Interviewer: A tryptophan sits on a strand of our target, a bacterial integron gene cassette protein, with loops on either side of it. The binder is a nanobody, numbered sequentially rather than by antibody convention.

The target is: MNMQLLQDIVEREFPDIISSTVLGEVNELRIFLNDGSFMDVWLSLKLNGRYSYHWERRALDNTVYRHDNAPHLKWQSVSTFPKHYHDGSEGNVTASYISDDPEMAVREFLLFVRETVTLRNE

The starting binder is: EVQLVESGGGVVQPGGSLRLSCAASGFTIRNYYLYWYRQAAGIERELIASIDDEGDAGYVDSVKGRFTISRDNSENTMYLQMNSLRAEDTGLYYCASEPEFGFGSYDDNFYWGQGTLVTVSS

This is the structural model for those sequences.
């Protein structure tokens, strides 16, 4: 996956919540959000299909949200294993239904971010 | 040079024990997730145990209660204690490592060892 393509997609489709983006050294994209949080996107170059989509909010409200598929066997009871979702904290892990297509997955997660930020402001 | 080197395999009778070691060089395991896989003849490699960077371990059902994964960051080494061995545990045992996710210091390197043979036979 070309991270430049993902960068272009998110800047075009989510300008209302994104303040800036930065490409990292090894197939990484950081998306800075207007509320001061950020999302990190990583797609493995060596392990086909391995990913992490991480929304970092600890500095704001002590929460994190992440979809990843690292096969940590402590989560093997999750019905979508190895896919799993850290919902609000590292230890609160549930099923992950995010798309396996990175373009769709990033859109899905940013839609969740947009909705979450809107609801919290209300 | 980055290497993972397994040792401790051998021939053992059913009900016996072996302790496998996985020594890392060229990188430090401190911020890595670590795994043991095994491969029986004619079968794809199977993940059997994992341990995260904080020492939290997980196991597949077929080895749970018999095998214990551990790590020693100061010796840069991971271990697999195998007790109550069965004929079905025969196979080539591989260690593997995966870096912790993190922007800006991200290392997309998933390393494999070359394997150590365990044979359980009477």

How do they meet?

Designer: The binder's CDR3 loop covers that tryptophan, Trp42, and the neighbouring strands. CDR1, CDR2 and some framework residues meet the target loop from Pro71 to Gln76. All structures and outcomes here are computed predictions, not laboratory measurements.

Interviewer: Each round builds on the best design so far, the parent sequence. What does Tyr35Leu/Ser50Tyr/Gly104Tyr do?

Designer: Binder Tyr35 rests against target Pro71 and His72, Ser50 hydrogen-bonds to the target's Leu73 backbone, and the Gly104 backbone bonds to target Glu28. The modelled interaction gets much weaker. No reliable pose emerges, and the three effects cannot be separated.

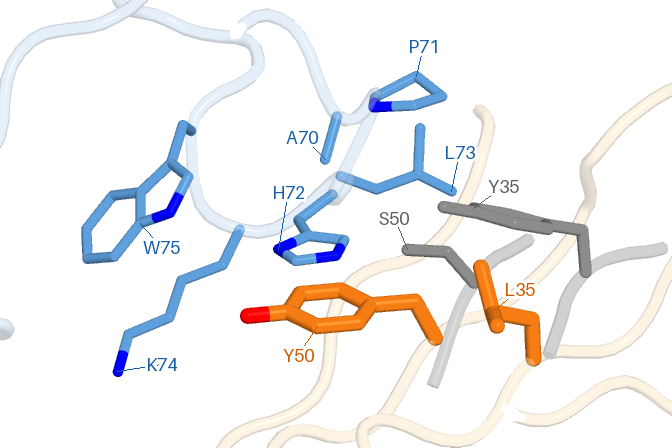
Ser50Tyr and Tyr35Leu beside target Pro71, His72 and Leu73, with old side chains gray, new ones orange and target residues blue. Dashes in these pictures mark polar contacts in a single prediction; some don't hold up in repeat predictions, and the text doesn't count them.

Interviewer: And Tyr35Phe/Ser50Thr/Asp108Pro?

Designer: Tyr35 and Ser50 hold that same loop, while binder Asp108 grazes target Val26 and Lys46. This is a predicted loss. Phe35 keeps only target Pro71, Thr50 retains the backbone bond, and Pro108 meets target Val26 and Trp42. These contacts reveal no clear cause.

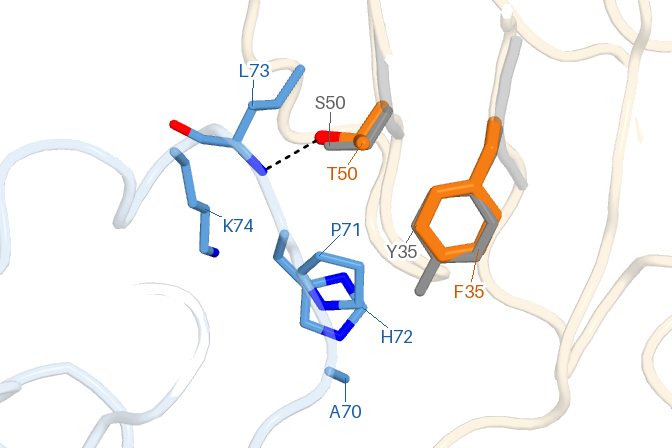
Ser50Thr and Tyr35Phe near target Pro71, His72 and Leu73.

Interviewer: What about Phe101His/Gly102Ile/Tyr106Pro, in CDR3?

Designer: Phe101 lies against target Trp42, Ser52 and Ala70, Gly102 brushes target Glu28, and Tyr106 covers Glu28 and Trp42. The modelled interaction gets stronger, making this the parent sequence. His101 hydrogen-bonds to Glu28 and Trp42, Ile102 and Pro106 make only glancing contact, and binder Asp108 gains a bond to Trp42. The added polar contacts may help, but no single substitution can take the credit.

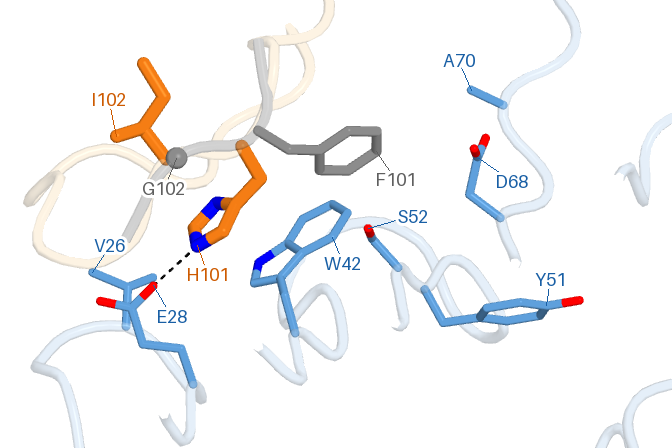
Phe101His and Gly102Ile with target Glu28, Trp42 and Ser52.

Interviewer: How does Ser50Met fare?

Designer: This CDR2 serine touches target Leu73 and bonds to its backbone. Replacing it brings a large predicted loss, with no dependable placement of the binder. Methionine is longer and lacks the hydroxyl, which suggests a snug, polar position.

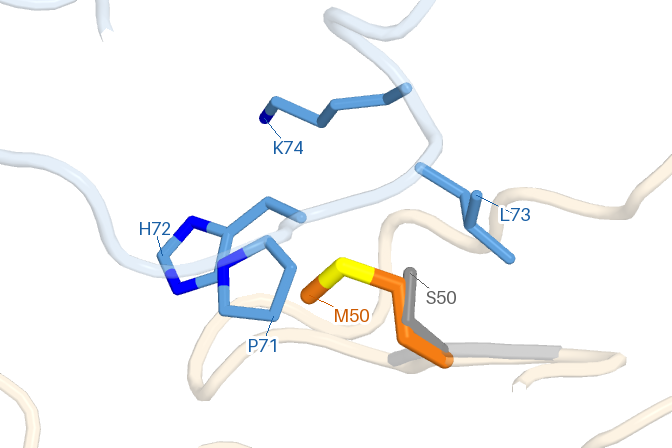
Ser50Met laid onto the earlier pose, beside target His72 and Leu73.

Interviewer: What follows from His101Pro?

Designer: His101 has those bonds to target Glu28 and Trp42. The result is a predicted gain, and proline is carried forward. Its backbone bonds to target Ser52, and it contacts target Asp68 and Ala70. Binder Ser50 gains a bond to target His72, although binder Asp52 loses its salt bridge to target Lys74. Proline may stiffen CDR3 in a suitable shape.

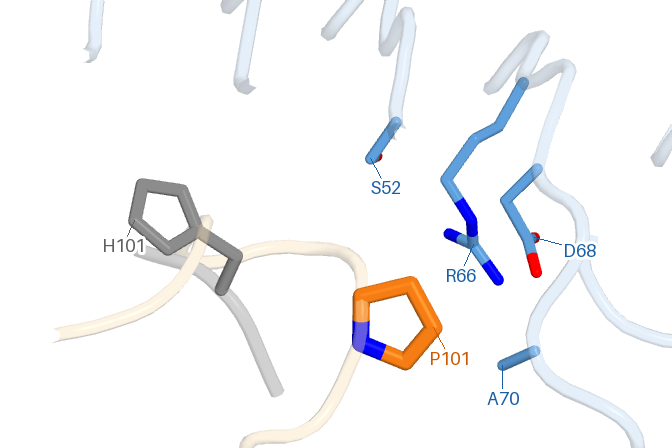
His101Pro near target Ser52, Asp68 and Ala70, with the old binder laid onto the new pose.

Interviewer: And Ile51Tyr/Gly58Asn/Ser105Ile?

Designer: Ile51 skims target His72, Gly58 lies lightly along target His72 to Lys74, and Ser105 has no consistent partner. The modelled interaction becomes far weaker. Asn58 presses on target Leu73 and Lys74, the other two make little contact, and the Ser50 bond to His72 disappears. Crowding at position 58 is one possible cause.

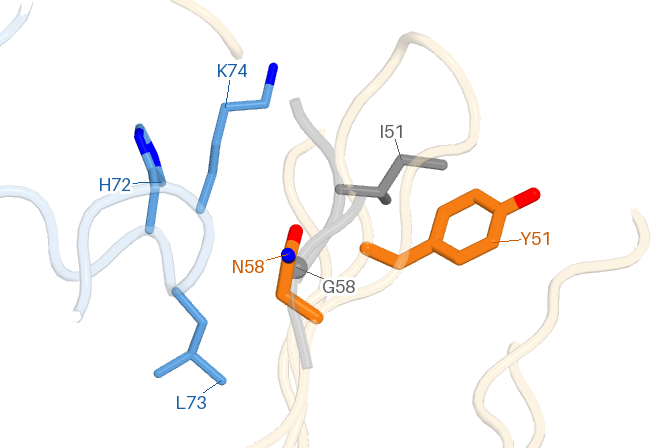
Gly58Asn and Ile51Tyr alongside target His72, Leu73 and Lys74.

Interviewer: What happens with Glu100Ile?

Designer: Glu100, in CDR3, makes no lasting contact with the target. The modelled interaction strengthens, so Ile100 joins the parent sequence. It makes no lasting contact either, but binder Glu98 now nestles against target Arg50 and Ala70, and Pro101 reaches target Trp42 while losing its bond to Ser52. The benefit is probably indirect, through loop shape.

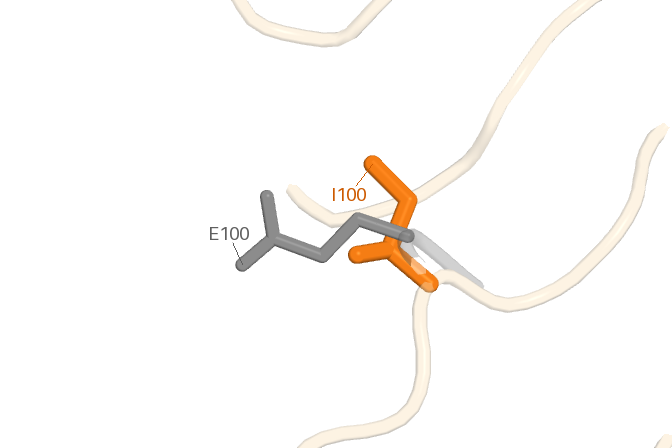
Glu100Ile, with no target residue near enough to draw.

Interviewer: And Asp52Tyr, in CDR2?

Designer: Asp52 now touches and hydrogen-bonds to target His72. The prediction is essentially unchanged, and aspartate stays. Tyrosine also leans on His72 and bonds to its backbone, apparently an even trade.

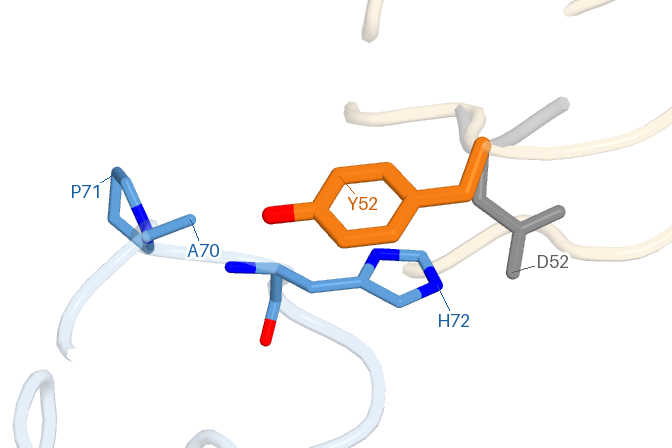
Asp52Tyr next to target Ala70, Pro71 and His72.

Interviewer: How does the round with Asp56Glu/Phe103Asn/Asp108Tyr go?

Designer: Asp56 forms a salt bridge with target Lys74. Phe103 spreads across target Val22 to Gly24, Glu28 to Arg30, and Asp40. Asp108 bonds to target Ser44 and the Leu45 backbone. The predicted loss is large, and the pose shifts. Glu56 keeps the bridge, Asn103 finds no stable contact, and Tyr108 bonds to target Glu28 instead. Either CDR3 substitution could plausibly contribute.

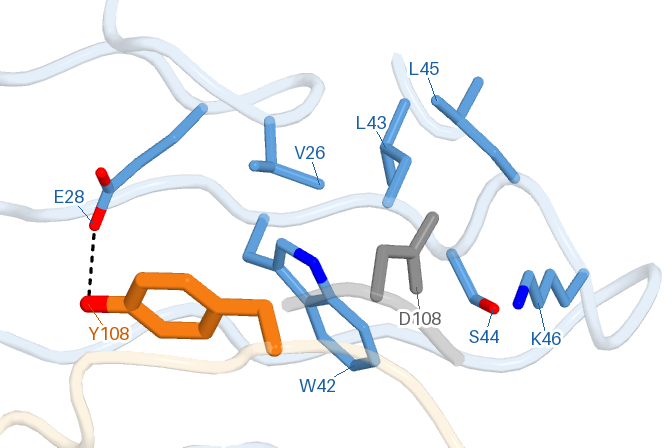
Asp108Tyr among target Val26, Glu28, Trp42 and Ser44.

Interviewer: What of Tyr35Leu/Ser50Val/Pro101Trp?

Designer: Tyr35 touches target Pro71, Ser50 bonds to target His72 and Leu73, and Pro101 sits on target Trp42 and Ser52. The modelled interaction weakens sharply, leaving no trustworthy pose. Losing the serine hydroxyl or the proline's rigidity might matter.

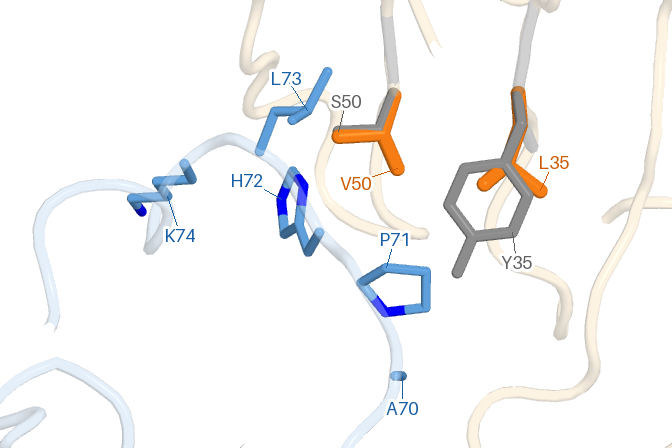
Ser50Val and Tyr35Leu laid onto the earlier pose, near target Pro71, His72 and Leu73.

Interviewer: And Phe103Ile?

Designer: Phe103 covers the broad patch around target Leu29 and Arg30. Here there is a predicted loss. Isoleucine contacts target Phe38 and Glu56 instead, and binder Gly104 loses its bond to target Glu28. A branched side chain may fit the original patch less well than a flat ring.

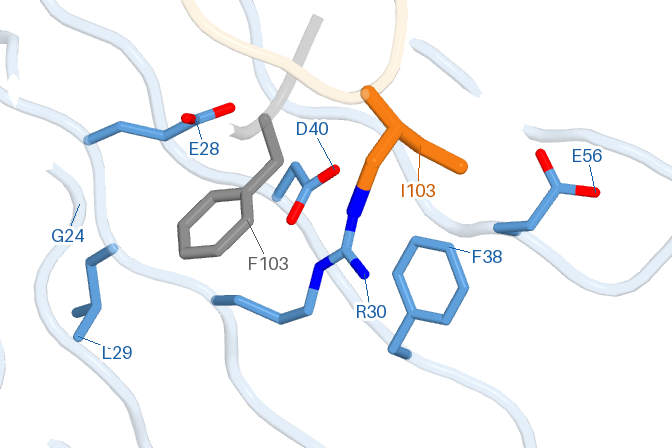
Phe103Ile with target Arg30, Phe38 and Glu56.

Interviewer: What does Gly58Met do?

Designer: Gly58, in CDR2, only grazes target His72, Leu73 and Lys74. The modelled interaction gets much weaker, and the binder has no convincing pose. Together with the Asn58 variant, this suggests little room for a side chain.

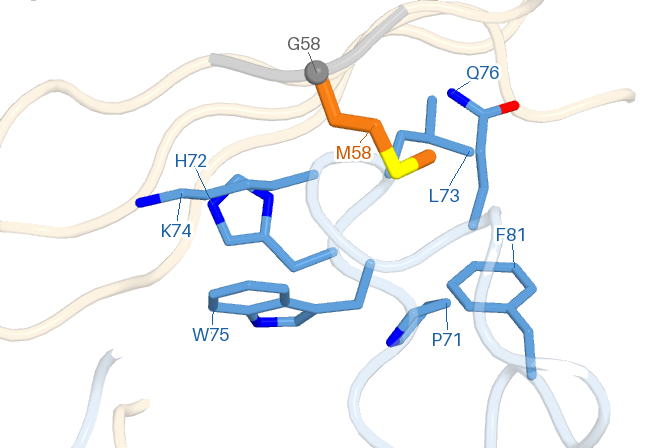
Gly58Met laid onto the earlier pose, beside target His72, Leu73 and Lys74.

Interviewer: What about Tyr35Leu by itself?

Designer: This CDR1 tyrosine rests on target Pro71. The modelled interaction holds about level, and the parent sequence stands. Leucine has no steady contact, while binder Tyr33 picks up target His72. The earlier losses involving Leu35 therefore probably depend on the accompanying substitutions.

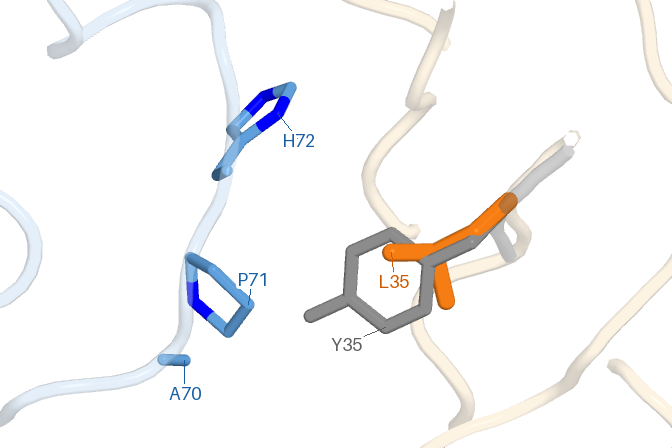
Tyr35Leu near target Ala70, Pro71 and His72.

Interviewer: And Phe110Arg, in CDR3?

Designer: Phe110 lies against target Ser44, Lys46, Leu47 and Arg50. There is no clear predicted gain or loss, so phenylalanine remains. Arginine still touches target Leu47 but brings positive charge near Arg50. Its long hydrocarbon stem may partly stand in for the ring.

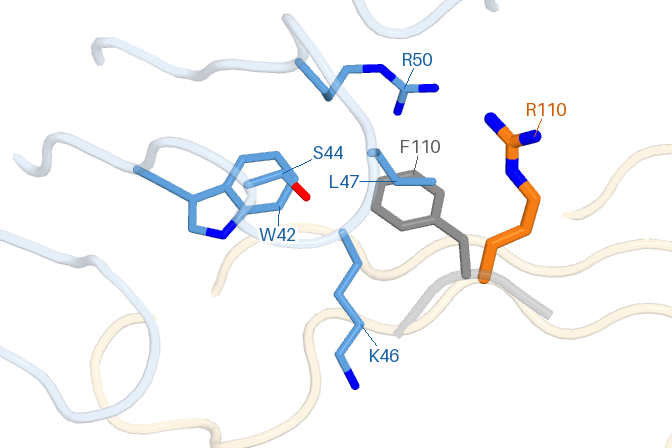
Phe110Arg beside target Lys46, Leu47 and Arg50.

Interviewer: How does Phe103Met compare?

Designer: The ring again starts on the patch around target Leu29 and Arg30. A large predicted loss follows. Methionine holds only Arg30, and binder Phe110 lets go of target Ser44 and Lys46. Hydrophobicity alone seems insufficient here.

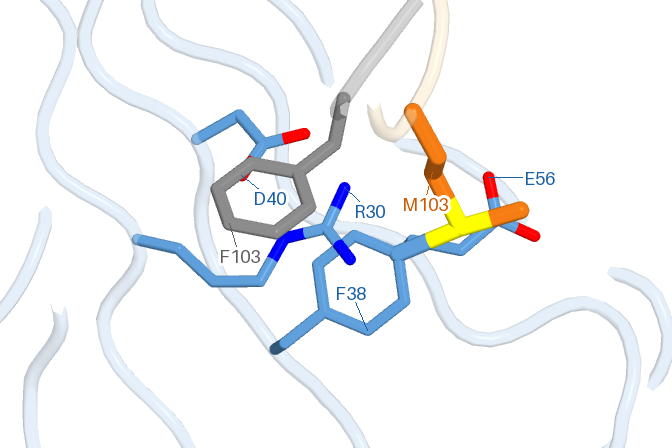
Phe103Met near target Arg30, Phe38 and Asp40, with the old binder laid onto the new pose.

Interviewer: And Phe103Asn alone?

Designer: It replaces the same ring on the same patch. The modelled interaction is about as strong as before, and Phe103 is kept. The Asn103 backbone bonds to target Arg30, binder Ser105 replaces Gly104 in bonding to target Glu28, and binder Pro106 meets Trp42. The loop seems to find a polar alternative that isoleucine and methionine do not. The earlier loss with Asn103 thus likely involves Asp56Glu, Asp108Tyr or the combination.

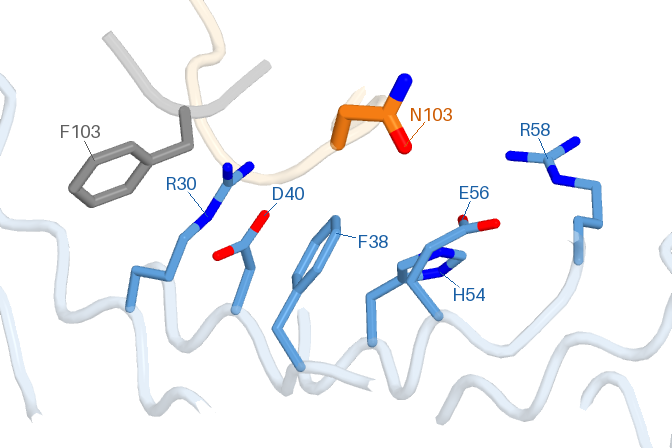
Phe103Asn near target Arg30, Phe38 and Asp40, with the old binder laid onto the new pose.

Interviewer: Which design comes out best overall?

Designer: The one carrying Glu100Ile/Phe101Pro/Gly102Ile/Tyr106Pro, a large predicted gain over the start, with a confidently modelled interface.

Its sequence is: EVQLVESGGGVVQPGGSLRLSCAASGFTIRNYYLYWYRQAAGIERELIASIDDEGDAGYVDSVKGRFTISRDNSENTMYLQMNSLRAEDTGLYYCASEPIPIFGSPDDNFYWGQGTLVTVSS

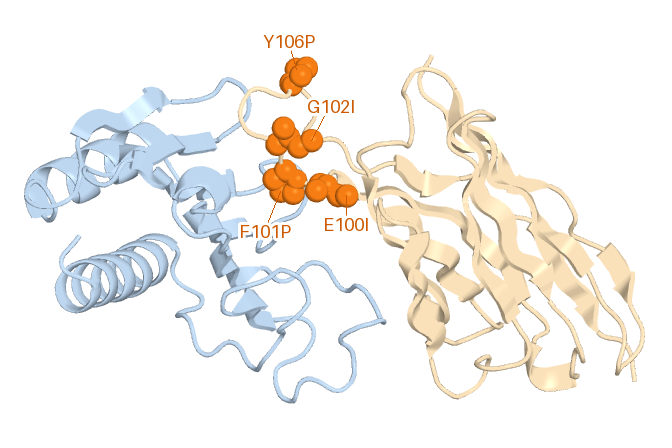
The whole final complex, target pale blue and binder pale orange, with side chains that differ from the start as orange spheres.

Interviewer: So what does this target want from a binder?

Designer: Along the target's His72 loop, the predictions favor a small hydroxyl at binder Ser50 and no side chain at Gly58, with Asp56 pairing with target Lys74. In CDR3, they favor proline over histidine at 101, against target Trp42, and isoleucine over glutamate at 100. Binder Glu98 supplies an acid for target Arg50, and Asp108 hydrogen-bonds to target Ser44 and Leu45. Position 103 suits phenylalanine, with asparagine a comparable alternative.

Binder positions 35, 52 and 110 each tolerate the single substitution tried. The predictions argue against added bulk at 50 or 58, and against isoleucine or methionine at 103.